Designing a minibinder against a mycobacterial DUF222 protein

We start with a 63-residue minibinder that lays a helix and the edge of a sheet against its target, a DUF222 domain-containing protein from Mycobacterium. All the structures and binding outcomes here are computed, and none has been measured.

Target sequence: LAESRAARAVWQALPGEPLPPRYAATAAAQRDGRIGASHVAVIRRFFDQLPCWVDAPTRDAAEADLARWAGEHRPESLRKVADRIACYLNPDGVFHDEDRLRHRGLTLGAQQPDGMSQLRGWLTPEARATIEAVLAKLAAAGMCNPDDPAPVVDGQPGQEAIQRDSRSAAQRNHDGLN

Starting binder: SRIEILRRRFLVKGPDGKAGPLDVEFVLTDDSTAEDYEVAEMVFEFFGKVNEPTEAELRRAAQ

A model of the two together, with the target as the first chain:
């Protein structure tokens, strides 16, 4: 049967390696033809990377969910879930900051023929706070306005500079970071 | 583009057997797909289940 061949291959692919204690849910899903070899590889990789102290109830819950999800999702999606769960089961600081570190990024897009470039990305809370502090000072109404004869770059803009400022908030942000 | 943060806090047993706080967080944007939301929901579902006391833990607490 397909389950017997593939599941045994995974568990017996490395001579002398101890078999995992409980792959019953994975073996059943493979036997029923719900998952393929790529899904089994994801599940095996997940358990190979778990710390040894992770207890049996947690391991059982993880296998049950991964085997069920493997029948509903492609291997790449299953791997994303498995990797995230494995990271959070790690006892170091990964539980709170690792996903933020993985997602952070900033991309400056290709310069367009008109000379403009798109900026895209994700900021950590710390980077956001830094940018907010800068923009609170330099993107306020009347600040750093290139339409002024003498743009205010420190201190407080006068009421006239504030009232003259017809820029959008997005334009003020740009000019404040310039 | 906008940033959306999906965040839930769980109690998770560490290597010493004691429960500690775990913040599970996903950062999503206008470019995120339905798959990205599904991944977040699946991870939240898992950690919601493993925080429930086991039968053995309930038995010990009752004694």
């Amino acid at each position: 049967l397909a389950e017997s061949r593939a599941a045994r291959a995974v568990w017996q692919a490395l001579p002398g390696e101890p078999l995992p204690p409980r792959y019953a849910a994975t073996a059943a899903a493979q036997r029923d033809g719900r998952i393929g070899a790529s899904h089994v590889a994801v599940i095996r990789r997940f358990f190979d990377q778990l710390p040894c102290w992770v207890d049996a109830p947690t391991r059982d819950a993880a296998e049950a969910d991964l085997a069920r999800w493997a029948g509903e999702h492609r291997p790449e999606s299953l791997r994303k879930v498995a990797d995230r769960i494995a990271c959070y089961l790690n006892p170091d600081g990964v539980f709170h900051d690792e996903d933020r570190l993985r997602h952070r990024g900033l991309t400056l897009g290709a310069q367009q023929p008109d000379g403009m470039s798109q900026l895209r990305g994700w900021l950590t809370p710390e980077a956001r706070a830094t940018i907010e502090a800068v923009l609170a000072k330099l993107a306020a109404a009347g600040m750093c306005n290139p339409d002024d004869p003498a743009p205010v770059v420190d201190g407080q803009p006068g009421q006239e500079a504030i009232q003259r400022d017809s820029r959008s908030a997005a334009q003020r942000n740009h000019d404040g970071l310039n | 583009s906008r940033i959306e943060i999906l965040r839930r806090r769980f109690l998770v047993k560490g290597p010493d057997g004691k429960a500690g706080p775990l913040d599970v967080e996903f950062v999503l944007t206008d470019d995120s797909t339905a798959e990205d939301y599904e991944v977040a929901e699946m991870v939240f579902e898992f950690f919601g289940k493993v925080n429930e006391p086991t039968e053995a833990e309930l038995r010990r607490a009752a004694q």

The binder's helix sets V39, M42, V43, F46 and F47 against a largely hydrophobic face that includes target W69, V81, I85 and L89. Its second strand rests L22 and V24 on target Y88. Around the rim, binder K13, E35, E45 and K49 form salt bridges. We compare each mutant with the parent, meaning the best design so far.

Mutant 1. Together, D23H, V24W and V39Q are likely to be very detrimental to binding. H23 and W24 reach target P91, while Q39 keeps target V81 but gives up K80. The pose shifts, and target Y88 loses both its packing with binder L22 and its hydrogen bond to the backbone of binder E25. The bulky tryptophan may displace the strand, though we cannot blame any one mutation.

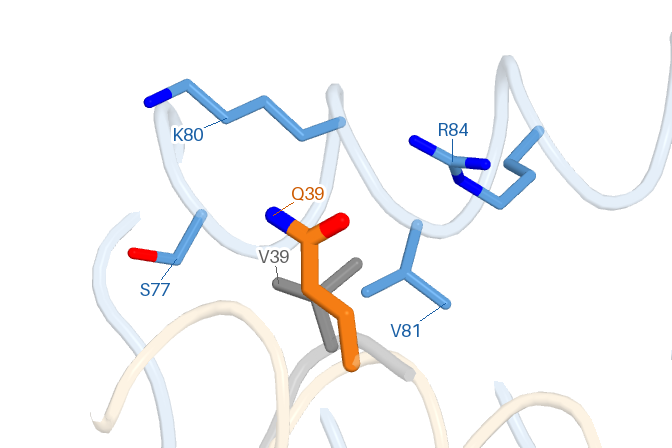
V39Q near target K80 and V81, with the old side chain gray, the new one orange and target residues blue. Here and below, any dashes link polar atoms that lie close in one sampled model; the text goes by what most predictions agree on, which may be fewer bonds.

Mutant 2. Were the binder to take on K49D, the predicted result would be better binding. The helix lysine pairs with target D65 but sits near the positive R68. Aspartate trades that repulsion for one with D65 and forfeits the bridge, while binder E45 gains packing on target W69. The contacts do not clearly explain the gain. This becomes the parent.

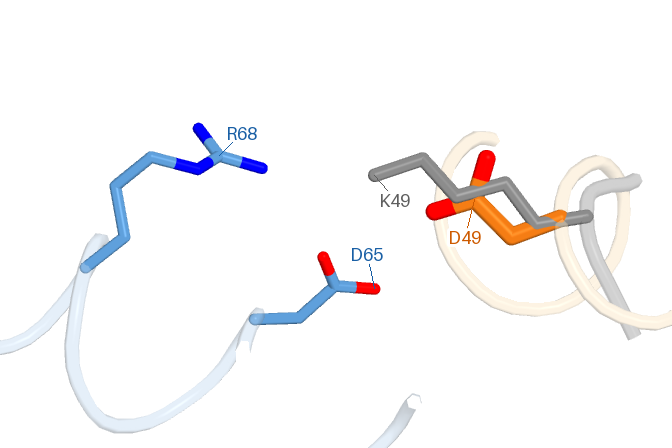
K49D beside target D65 and R68.

Mutant 3. Introducing G14W, D23K and M42N gives a predicted affinity that is severely compromised. In the parent, the two strand positions only graze target W53 and Y88, whereas M42 lies against target W69, H73 and V81. The mutant has no reliable pose. A short, polar asparagine plausibly suits that pocket poorly, but the other mutations may contribute.

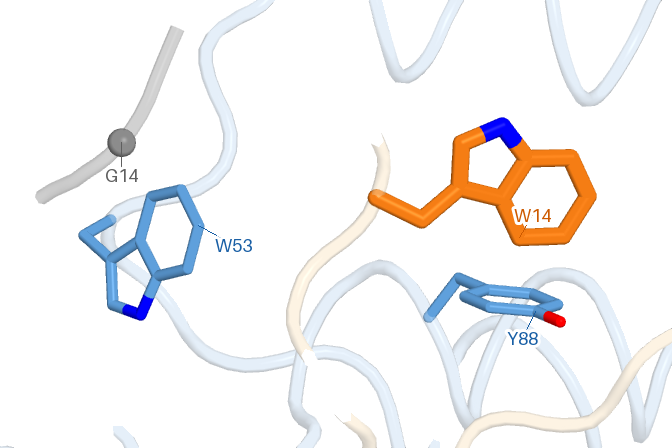
G14W laid onto the parent's pose, with target W53 and Y88.

Mutant 4. D31E is likely neutral for binding. This loop aspartate has no lasting contact, and the longer glutamate forms a salt bridge with target R172. An exposed ion pair competes with water, which may be why it adds little. We keep the parent.

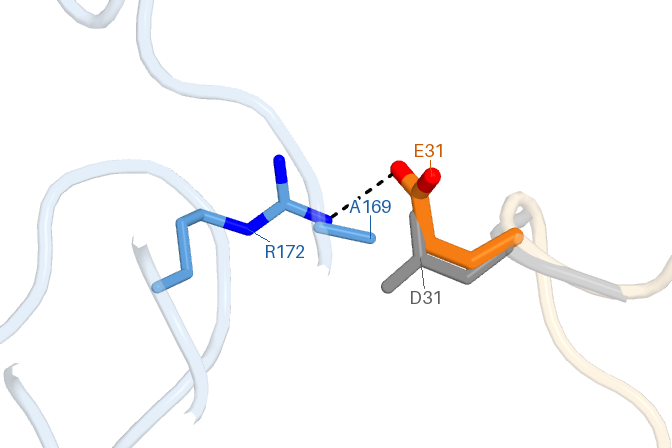
D31E near target A169 and R172, with the old binder laid onto the new pose.

Mutant 5. With V39I, we would expect essentially no change in binding. Both branched side chains pack from the helix onto target K80 and V81, so the extra carbon finds no new partner. We leave it behind.

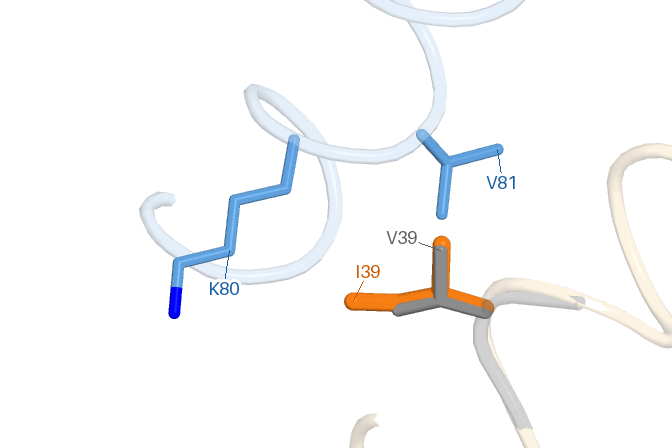
V39I against target K80 and V81, with the old binder laid onto the new pose.

Mutant 6. L22Y leaves the modelled affinity sharply reduced. Leucine on the second strand rests on target Y88; tyrosine keeps that contact and adds P91. The contacts alone do not account for the loss, though a large, rigid ring may fit less comfortably here.

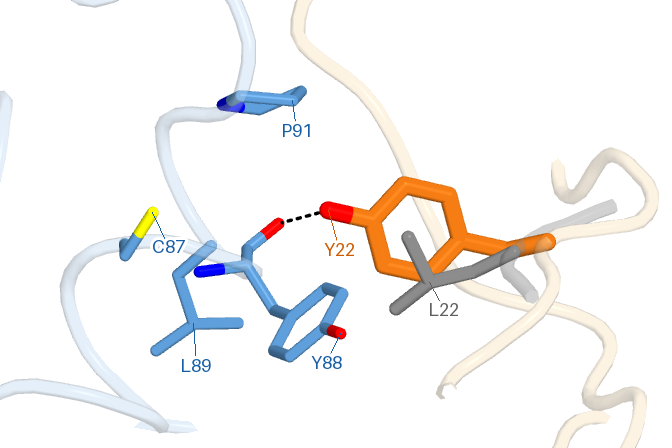
L22Y beside target Y88 and P91.

Mutant 7. S1G probably makes little difference to predicted binding. The terminal serine has no stable partner. Glycine brushes target A140 and A141, and binder I3 meets target A136, but these peripheral contacts seem to count for little. The parent stays.

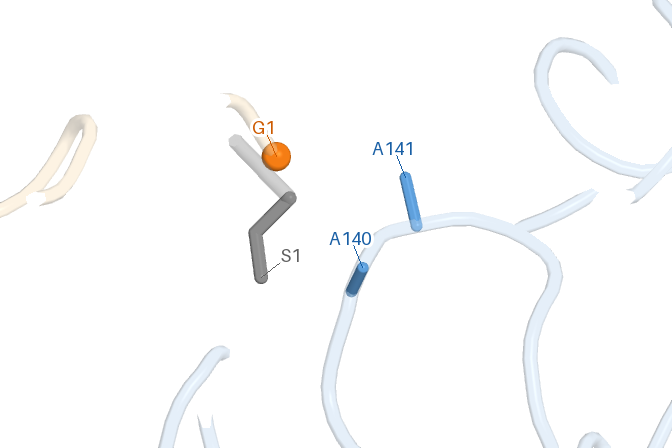
S1G near target A140 and A141, with the old binder laid onto the new pose.

Mutant 8. If the binder takes on M42T, the prediction is a loss of binding. Threonine still touches target W69 and V81 but no longer reaches H73. Binder E38 and F46 pick up contacts with target H73 and W69, respectively, without making up the difference. We can infer that this pocket prefers methionine's long, nonpolar chain.

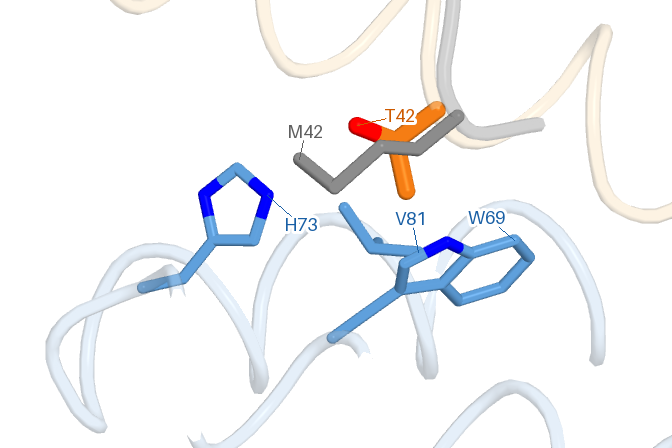
M42T among target W69, H73 and V81.

Mutant 9. With L22N, F26V and F46L, predicted affinity falls steeply. In the parent, L22 covers target Y88, F26 lies on R84, and F46 nestles among A61, A62, I85 and L89. No dependable pose emerges for the mutant. Each mutation removes hydrophobic surface, a plausible cause, but we cannot separate their effects.

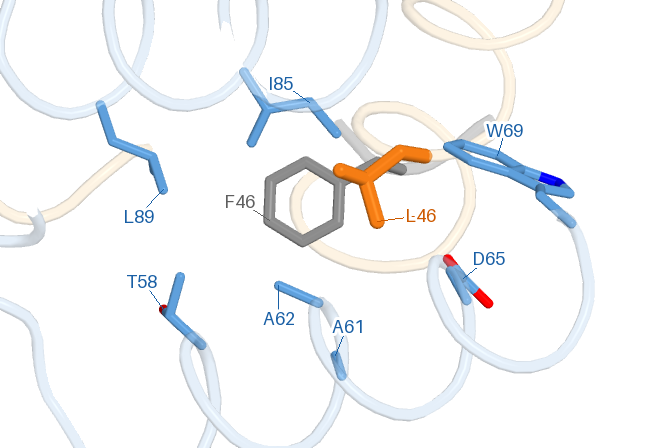
F46L among target A61, A62, I85, L89 and their neighbors.

Mutant 10. The combination of D49K, P53M and L58A is likely beneficial for binding. The restored lysine packs against target D65 and regains its salt bridge, though it is again near R68. Farther along the helix, methionine reaches target P57, where proline had no persistent contact. Position 58 stays off the interface. A few contacts lapse, including binder V39 on target K80. Replacing proline may also steady the helix, but the credit belongs to the set, and all three mutations enter the new parent.

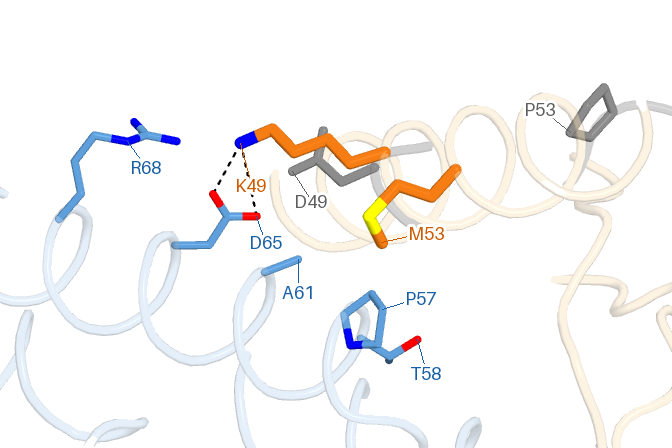
D49K and P53M near target P57, D65 and R68, with the old binder laid onto the new pose.

Mutant 11. Were we to add M53Y, computed binding would stay about the same. Tyrosine packs on target P57 just as methionine does, suggesting that this edge accepts either a ring or a flexible chain. We keep methionine.

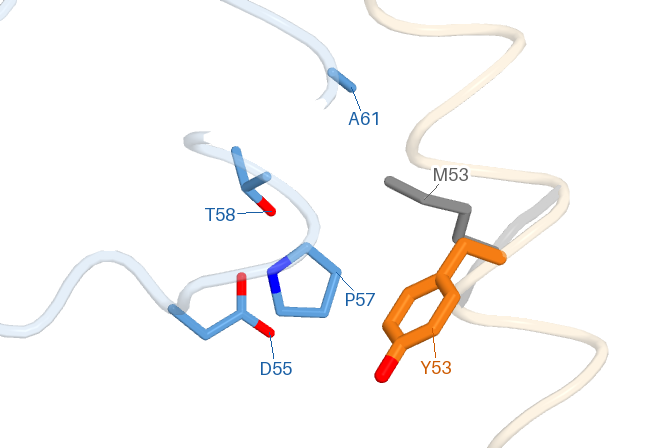
M53Y beside target P57.

Mutant 12. D31W, M42Q and V50A give a much weaker predicted affinity. W31 finds no regular partner in the loop, and A50 loses valine's light touch on target T58. Q42 retains target W69 and V81 but lets go of H73, while binder F46 loses target A61. A new hydrogen bond from binder E38 to target H73 does not rescue it. The pattern echoes M42T, although glutamine's own share is uncertain.

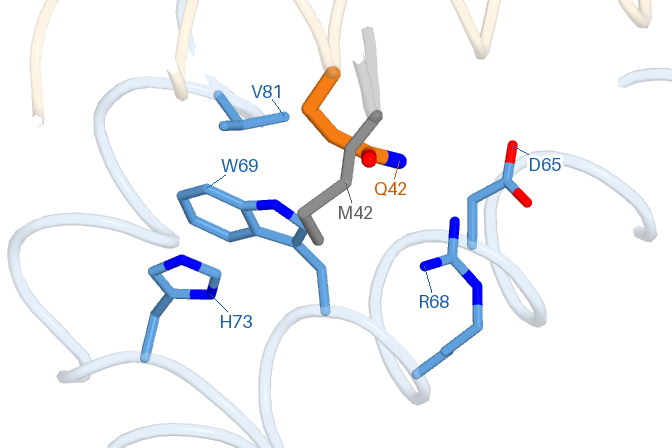
M42Q among target W69, H73 and V81.

Mutant 13. Taken together, D31E, V39A and E45Q are expected to be neutral for binding. E31 again pairs with target R172, while A39 only skims target V81. Q45 gives up the bridge to target R68 but also escapes repulsion from D65, and binder E35 loses its bridge to target K80. Gains and losses may cancel, or these contacts may matter little. The parent is unchanged.

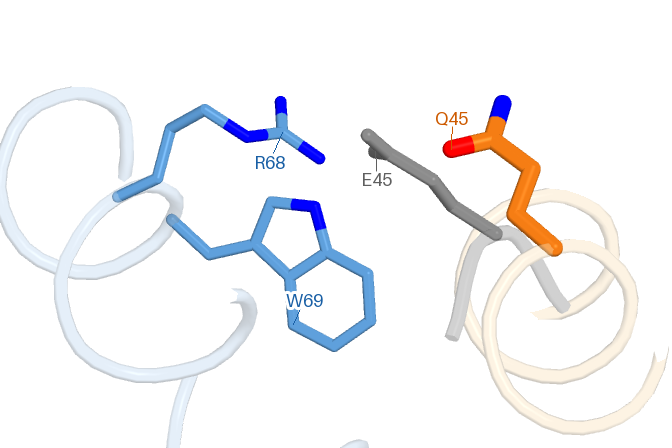
E45Q beside target R68 and W69.

Mutant 14. Should the binder acquire F46I, we would expect weaker binding. Phenylalanine reaches from the helix to target A61, A62, I85 and L89. Isoleucine keeps A62 and I85 but exchanges A61 and L89 for D65 and W69. The smaller, branched side chain apparently cannot span the pocket as the ring does.

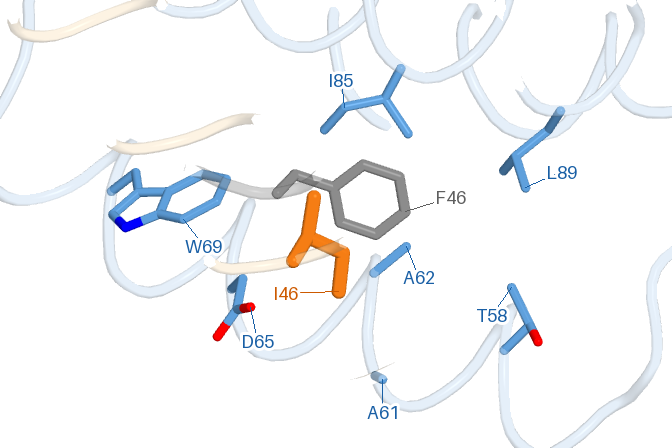
F46I among target A61, A62, D65, W69, I85 and L89.

Mutant 15. With S1Q, the predicted affinity is conserved. Neither serine nor glutamine holds on to the target from this terminal position, and the parent stands.

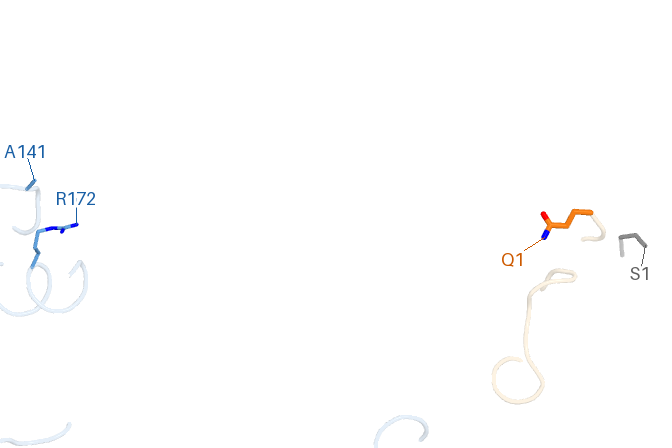
S1Q with target A141 and R172.

The best design overall is mutant 10, predicted to bind far better than the start, with a confidently modelled interface. Because position 49 returns to lysine, it differs from the start only by P53M and L58A.

Final binder: SRIEILRRRFLVKGPDGKAGPLDVEFVLTDDSTAEDYEVAEMVFEFFGKVNEMTEAEARRAAQ

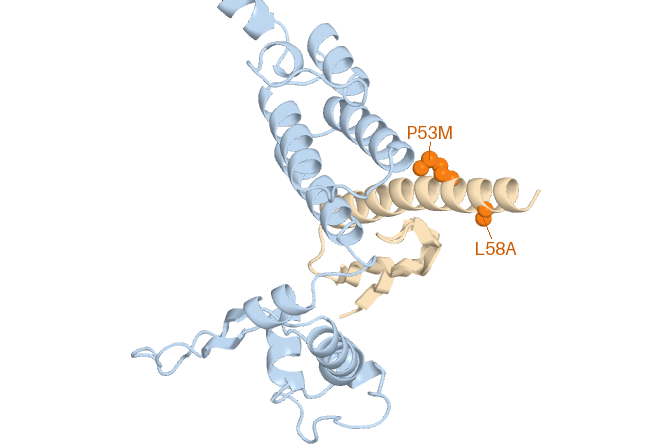
The final complex, with the target pale blue, the binder pale orange and the changed side chains as orange spheres.

So what does this target want? The predictions favor a hydrophobic helix face, with a long, nonpolar methionine at binder position 42 against target W69, H73 and V81, and phenylalanine at 46 reaching from target A61 to L89. Binder V43 and F47 complete that face, though neither is varied here. On the strand, they favor leucine at 22 against target Y88, alongside V24 and the backbone hydrogen bond from E25.

The margins look more permissive. Binder position 39 takes valine or isoleucine, and 53 takes methionine or tyrosine against target P57. No clear charge preference emerges at 49, and the changes at position 1 and the extra salt bridge from 31 bring no predicted gain. What the predictions advise against is shortening the side chains at 42 or 46, putting tyrosine at 22 and, less certainly, making 42 polar or crowding the strand beside target Y88.